Q: The target is a bacterial HicA family toxin from a type II toxin-antitoxin system: MSEFLELKRNEFEAFLLRFSRPGSLKFRNNKWVGLNREGKPFTVHVKHGSTRKYPPPLIKAVAKDLKVSLEEFQEWHKNL

The starting binder is an antibody Fv: VH: QVQLQESGPGLVKPSETLSLTCTVSGFSIRLYAWHWVRQAPGKGLEWLGVINDPERAHYNTPFTSRLTISVDTSKNQFSLKLSSVTAADTAVYYCARLAGLALDHWGQGTLVTVSS VL: EIVLTQSPDFQSVTPKEKVTITCRASQSIYDDLHWYQQKPDQSPKLLIKHATTLQSGIPSRFSGSGSGTDFTLTINSLEAEDAATYYCQQTGSATWTFGQGTKLEIK

Modelled complex:
């Protein structure tokens, strides 16, 4: 079975945009905030030094908040 | 380098459907959100809507009944269809990319005139 | 709907002068306010994002300030090529709006 993968900064932004409600994603106070597919808010904290890579445990946690299954993530990532 | 190019008919008859395509080059259309914005001659900018993926679009309120935005990932294109047009829909139409939560790249624009 | 009201609608200015353009939102949009420049017969160009962040490649004479409902775009020493129409735009709600525009002309 595959697992969640590390994302580069632009890929992480694309992941959030793809799986949040259109128009809901904001970046405020060093945090990504938005609404997931169920209309519920989510928040992702971004540490100072915005060039870092986003490791698999973070991607897994964010996917859970976005209501994104591993299968959906894999299909999206495969088509990057 | 990112490039967006609008294409489609420049003249549309009243009551018909305005149809435009934006061709994206320089990277995958799947990485960003894609917008349509228009500008009537001598007027300001009007946001029309956004699409994140083939099934997720959101439209400005006045257009919810007439506007469809769609994406064709195999062609790296997204499209606009605006039905039942009138002279009030005459405008320059721009496609634009959302990155960093702002519209950082815009197409050159294409004028669409609605006239008999 | 969030209405953005710019001021002034039009300004004729002398090169090297400092120019300020304001944008007022009908309700708080935090810092979800962006500024665009549009020269005649050209597409809009992103200048400032999130109220204060200068877009890459934009001259440092441009700056933005404000939060909540009151925002300002400043051109610190106006140059001739800055003659354009300037728009603010909000992303504070799911439905986006632009201000009506501020046209700058050079004397």

How does it sit?

A: Heavy-chain Leu101 rests against target Leu25, Lys26, Phe27 and Trp32. Heavy-chain Asp53 and light-chain Asp32 form salt bridges with target Arg18 and Arg28 respectively, while CDR-H1 reaches target Asn79 and Leu80. Numbering is sequential along each chain. All structures and outcomes here are computed, not measured.

Q: Does light-chain Asp31Ile improve or worsen binding?

A: It is predicted to worsen it. The aspartate only grazes target Phe27, and the isoleucine candidate has no reliable pose, so the contacts leave the drop unexplained. The start remains the parent, meaning the best design so far.

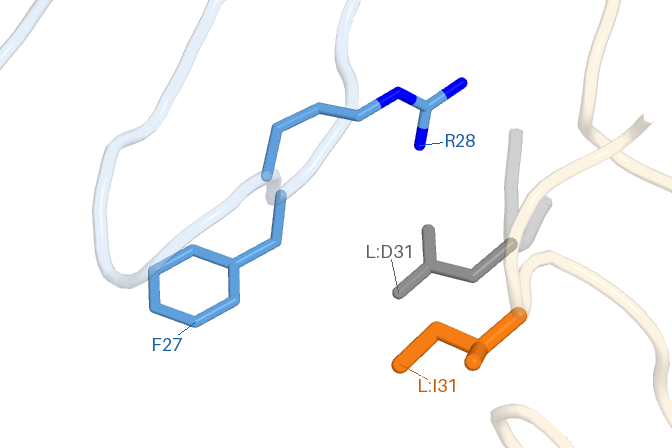
Light-chain Asp31Ile near target Phe27 and Arg28, with the old side chain gray, the new one orange and target residues blue. Throughout, dashed lines are the polar contacts of just the one model drawn; some don't hold up in repeat predictions, and the text doesn't count them.

Q: I'm considering ordering heavy-chain Leu98Gly with light-chain Tyr30Thr. Is it better or worse than the parent?

A: Worse; predicted binding drops. The leucine brushes target Leu17 and the tyrosine lies against target Arg28, but this candidate cannot be placed with confidence. Shrinking either side chain could cost packing.

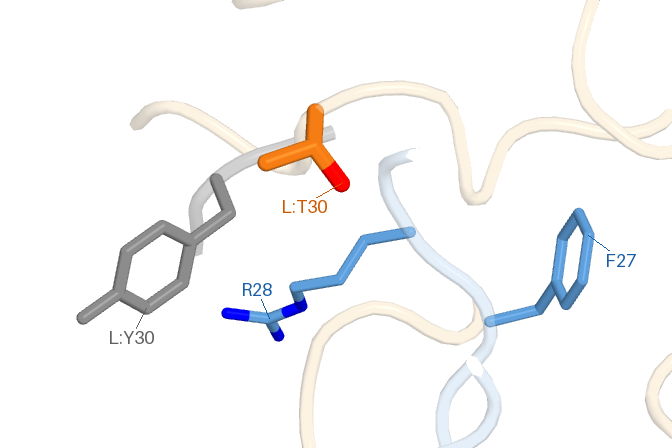
Light-chain Tyr30Thr near target Phe27 and Arg28.

Q: Does heavy-chain Asn52Tyr outperform the parent?

A: Yes, it is predicted to, and it becomes the parent. This CDR-H2 asparagine hydrogen-bonds to the backbone of target Leu17 and touches Pro22. Tyrosine packs against both and bonds to the backbone of target Gly23, so its ring probably suits this nonpolar patch. Heavy-chain Arg30, Tyr32 and Arg56 also gain hydrogen bonds to the target.

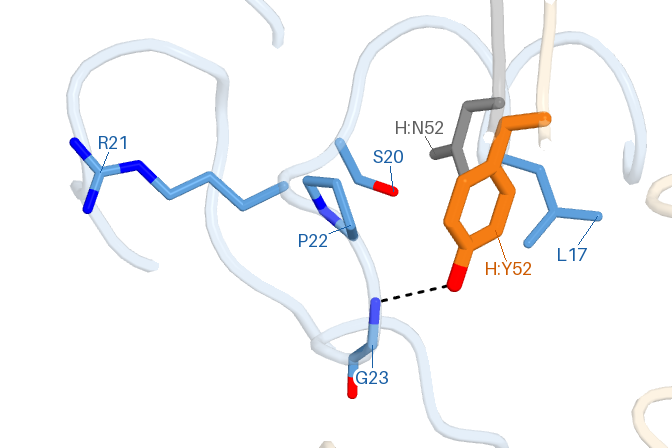
Heavy-chain Asn52Tyr among target Leu17, Pro22 and Gly23.

Q: Is binding lost with light-chain Tyr30Gly and Ser93Gly together?

A: Yes, predicted binding declines steeply. In the parent, the tyrosine covers target Arg28 and the serine skims target Gly23 and Lys26. No trustworthy pose emerges with the glycines, which may remove packing or loosen the loops; their effects cannot be separated.

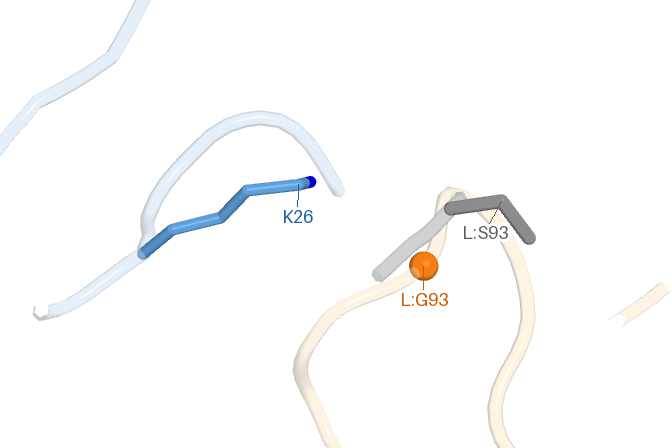
Light-chain Ser93Gly beside target Lys26.

Q: Does heavy-chain Arg30Glu help or hurt?

A: It is expected to hurt badly. This CDR-H1 arginine leans on target Asn79 and hydrogen-bonds to its backbone. A glutamate side chain could not donate that bond, a plausible cause, although the candidate's pose is uncertain.

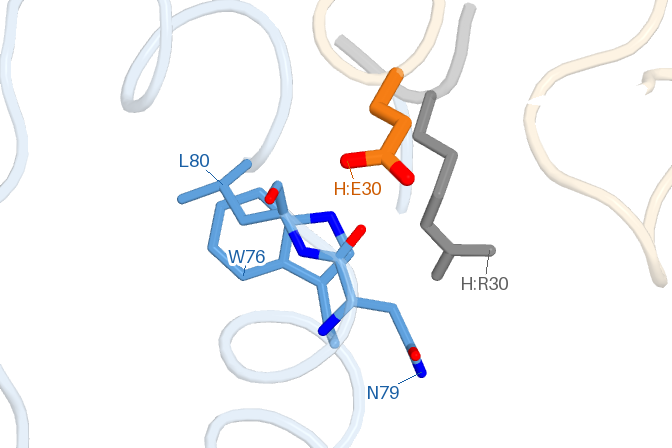
Heavy-chain Arg30Glu near target Trp76, Asn79 and Leu80.

Q: Would heavy-chain Leu31Ile with light-chain Gly92Ala be a better or worse order than the parent?

A: Worse; modelled binding falls. Isoleucine keeps leucine's contact with target Leu80 and adds Ala14, while the backbone hydrogen bond at light-chain position 92 moves from target Arg28 to Lys26. Heavy-chain Arg30 loses its bond to target Asn79, which may matter, but neither substitution can be blamed alone.

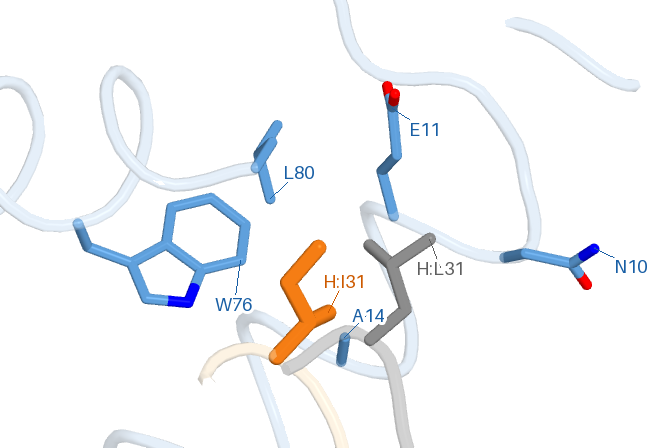
Heavy-chain Leu31Ile near target Ala14 and Leu80.

Q: Does light-chain Thr91Ser beat the parent?

A: Yes, by a wide predicted margin, and it is carried forward. The CDR-L3 threonine hardly reaches target Lys26 in the parent, whereas serine makes a backbone hydrogen bond with it. Heavy-chain Arg30 also picks up target Leu80. Dropping the methyl branch may let the loop settle, since the bond alone is not the whole story: threonine makes it in the starting design.

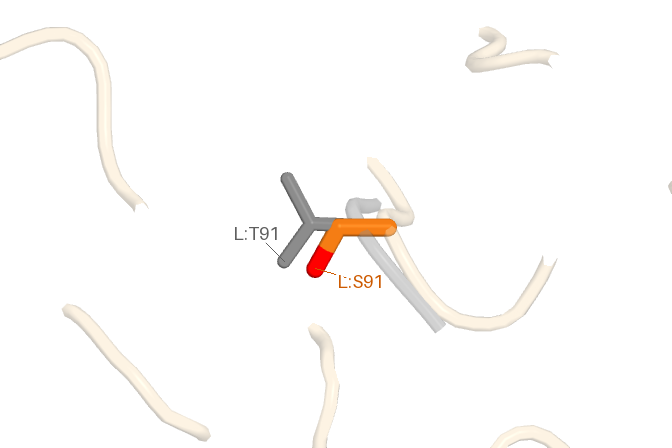
Light-chain Thr91Ser, with no target residue close enough to draw.

Q: Does heavy-chain Leu101Ile cost binding?

A: Yes, a great deal in the prediction. Leucine in CDR-H3 nestles among target Leu25, Lys26, Phe27 and Trp32. With isoleucine the antibody takes a different pose, and the residue meets target Leu80 instead. Both are hydrophobic, so shape seems to matter here.

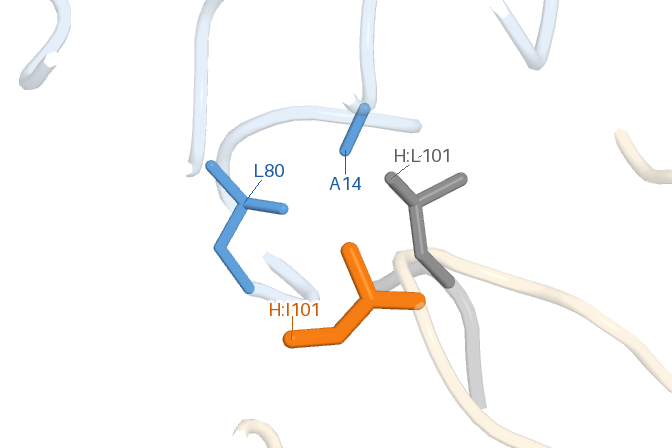
Heavy-chain Leu101Ile near target Ala14 and Leu80, with the old binder laid onto the new pose.

Q: Does heavy-chain His58Leu with light-chain Ser91Ala improve or worsen binding?

A: The pair improves computed binding and becomes the parent. Histidine has no consistent target contact, while leucine lightly touches target Pro22 and Gly23. Alanine keeps the backbone bond to target Lys26, so that bond needs no hydroxyl. Light-chain His50 gains packing against target Phe27, and light-chain Ser93 a backbone bond to target Lys26. Either substitution could be responsible.

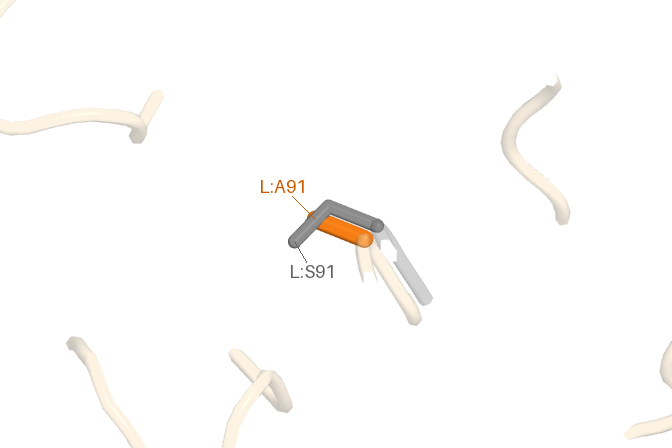
Light-chain Ser91Ala, with no target residue near enough to show.

Q: If I order heavy-chain Ala99Lys, should I expect better or worse binding?

A: Expect much worse. The CDR-H3 alanine just reaches target Glu13, but lysine finds no stable partner despite its complementary charge, and heavy-chain Arg30 loses target Leu80. The long side chain may not fit this loop.

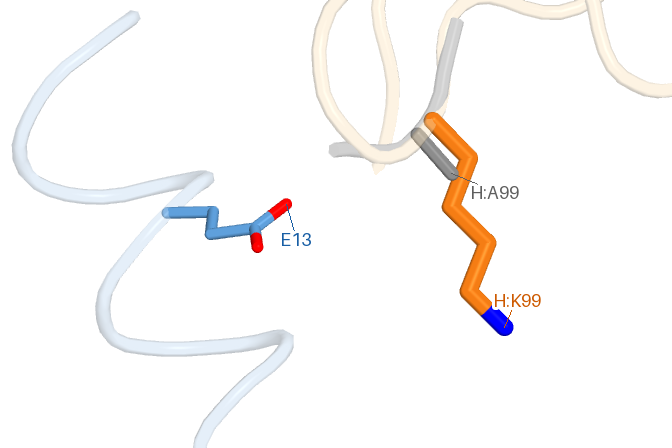
Heavy-chain Ala99Lys near target Glu13.

Q: Does light-chain Tyr30Trp outperform the parent?

A: No, they are predicted to perform alike, so tyrosine stays. Both rings lie against target Arg28, suggesting that either aromatic face serves its flat guanidinium group.

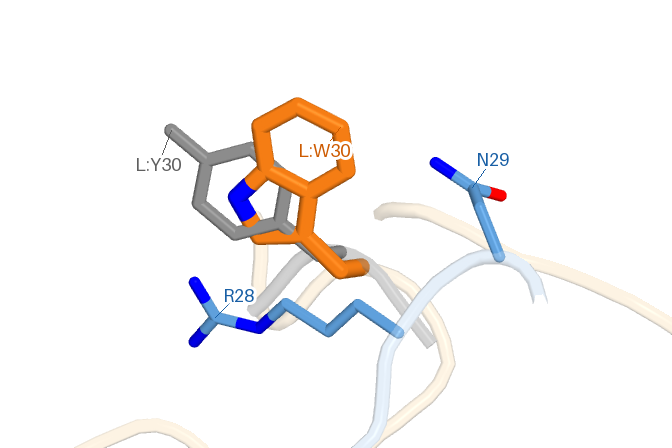
Light-chain Tyr30Trp beside target Arg28 and Asn29.

Q: Is binding lost with light-chain Ser93Glu?

A: No, it is preserved in the model, and the parent stands. Both residues bond to target Lys26 through the backbone, which may explain the tolerance. Glutamate adds no salt bridge, and heavy-chain Arg30 loses its packing against target Asn79 without evident cost.

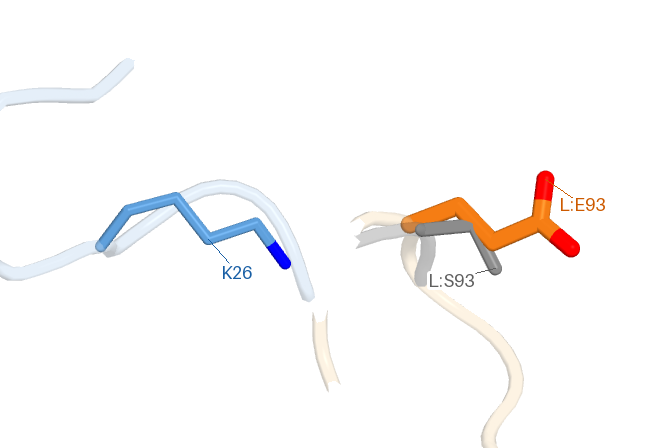
Light-chain Ser93Glu beside target Lys26.

Q: Does light-chain Ala91Gly strengthen or weaken binding?

A: Neither; the prediction looks neutral, and alanine is retained. The backbone bond to target Lys26 survives, so the methyl group appears dispensable.

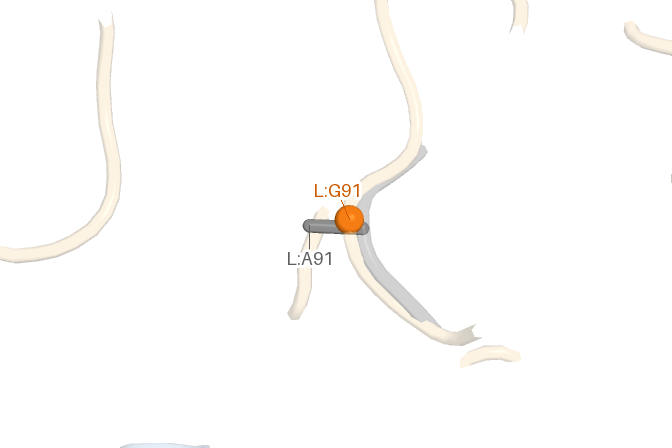
Light-chain Ala91Gly, with no target residue within drawing range.

Q: I'm weighing heavy-chain Arg56Ile with light-chain Tyr30Glu. Better or worse?

A: Far worse, by prediction. Arginine hydrogen-bonds to the backbone of target Leu17, Arg18 and Ser20, despite the like charge of Arg18; isoleucine keeps only the packing against target Arg18 and Pro22. Glutamate still contacts target Arg28 and adds a salt bridge, but light-chain Asp32, His50 and Ser93 all lose contacts. The missing hydrogen bonds are a plausible cause, though neither substitution is isolated.

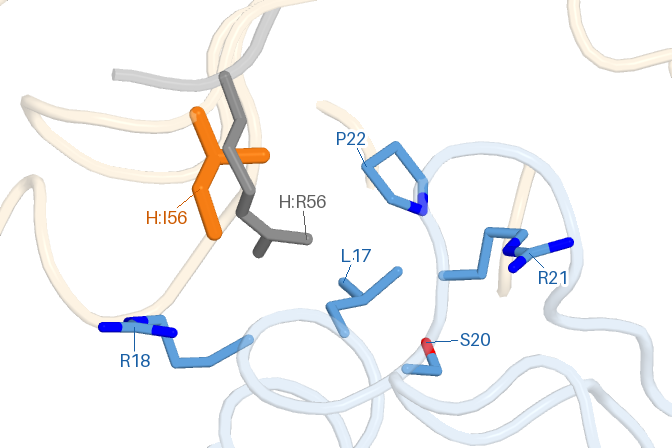
Heavy-chain Arg56Ile near target Leu17, Arg18, Ser20 and Pro22.

Q: Does heavy-chain Gly100Lys do better than the parent?

A: No, it is predicted to underperform severely. Glycine makes a backbone hydrogen bond with target Glu13, whereas lysine merely grazes target Arg9 and Glu13. CDR-H1 also loses packing against target Asn10 and Leu80. There is probably little room for so long a side chain.

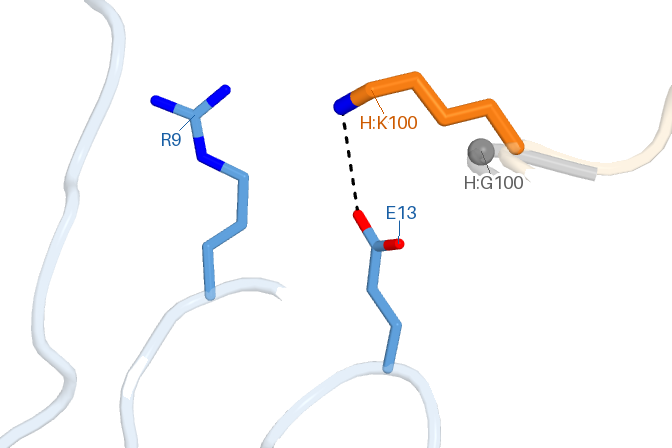
Heavy-chain Gly100Lys near target Arg9 and Glu13.

Q: Is any binding lost with heavy-chain Leu101Asp?

A: Yes, computed binding declines. Of leucine's target partners, aspartate retains only Trp32, and the hydrogen bonds to target Asn10 and Glu13 disappear. A short, charged group likely suits this mostly nonpolar site poorly. Isoleucine's larger drop suggests that hydrophobicity alone is not enough either.

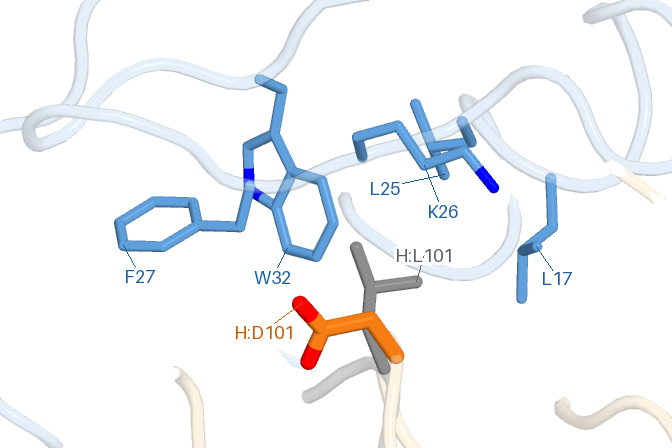
Heavy-chain Leu101Asp among target Leu25, Lys26, Phe27 and Trp32.

Q: Does light-chain Ala94Gln improve or worsen binding?

A: Neither, as modelled, so the parent is unchanged. Glutamine keeps alanine's contact with target Gly23 and adds a hydrogen bond to the backbone of target Pro22, while heavy-chain Arg30 loses target Leu80. The changes may offset each other.

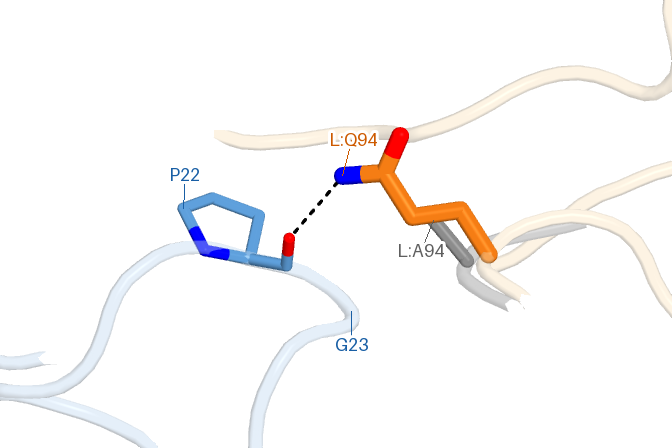
Light-chain Ala94Gln beside target Pro22 and Gly23.

Q: Would heavy-chain Leu98Ile bind better or worse if I ordered it?

A: Much worse; predicted binding drops sharply. Leucine presses against target Leu17, which isoleucine scarcely reaches. Heavy-chain Leu31 gains target Ala14 and heavy-chain Leu101 a backbone bond to target Glu13, apparently without compensating. Branching next to the backbone may fit this part of CDR-H3 poorly.

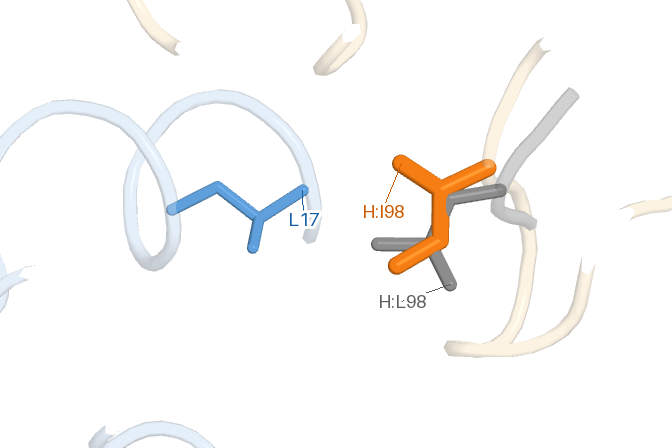
Heavy-chain Leu98Ile beside target Leu17.

Q: Which candidate ranks best overall?

A: The one carrying heavy-chain Asn52Tyr and His58Leu with light-chain Thr91Ala, reached by way of serine. It is predicted to bind far better than the start, and its interface is modelled with confidence.

Its sequence is: VH: QVQLQESGPGLVKPSETLSLTCTVSGFSIRLYAWHWVRQAPGKGLEWLGVIYDPERALYNTPFTSRLTISVDTSKNQFSLKLSSVTAADTAVYYCARLAGLALDHWGQGTLVTVSS VL: EIVLTQSPDFQSVTPKEKVTITCRASQSIYDDLHWYQQKPDQSPKLLIKHATTLQSGIPSRFSGSGSGTDFTLTINSLEAEDAATYYCQQAGSATWTFGQGTKLEIK

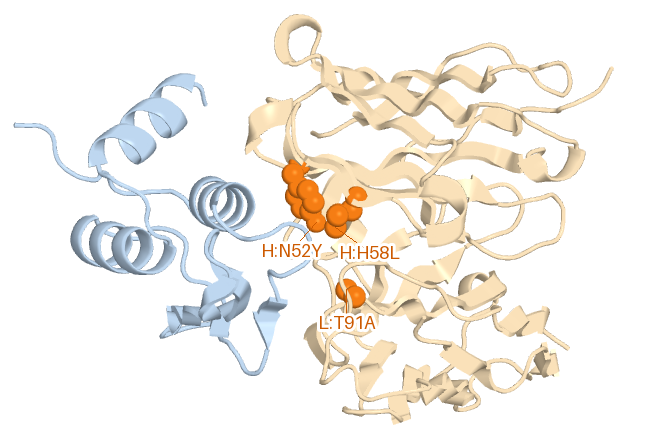
The whole final complex, with the target pale blue, the binder pale orange and side chains that differ from the start as orange spheres.

Q: What does this target want from a binder?

A: The predictions favor a closely fitted hydrophobic center: heavy-chain Leu101 against target Leu25, Lys26, Phe27 and Trp32, heavy-chain Leu98 against target Leu17, and heavy-chain Tyr52 across target Leu17 and Pro22. Around it they favor hydrogen-bond donors to the target backbone, namely heavy-chain Arg30 and probably Arg56. Light-chain position 91 does best when small, as serine, alanine or glycine. Target Arg28 appears well served by light-chain Asp32 and an aromatic ring at light-chain position 30, though that ring is only ever removed alongside another substitution. Light-chain positions 93 and 94 tolerate the longer polar residues tried.

They disfavor isoleucine at heavy-chain positions 98 and 101, aspartate at 101, lysine at 99 or 100, and glutamate at heavy-chain position 30. In CDR-H3 especially, fit seems to count for more than similar chemistry or an opposite charge nearby.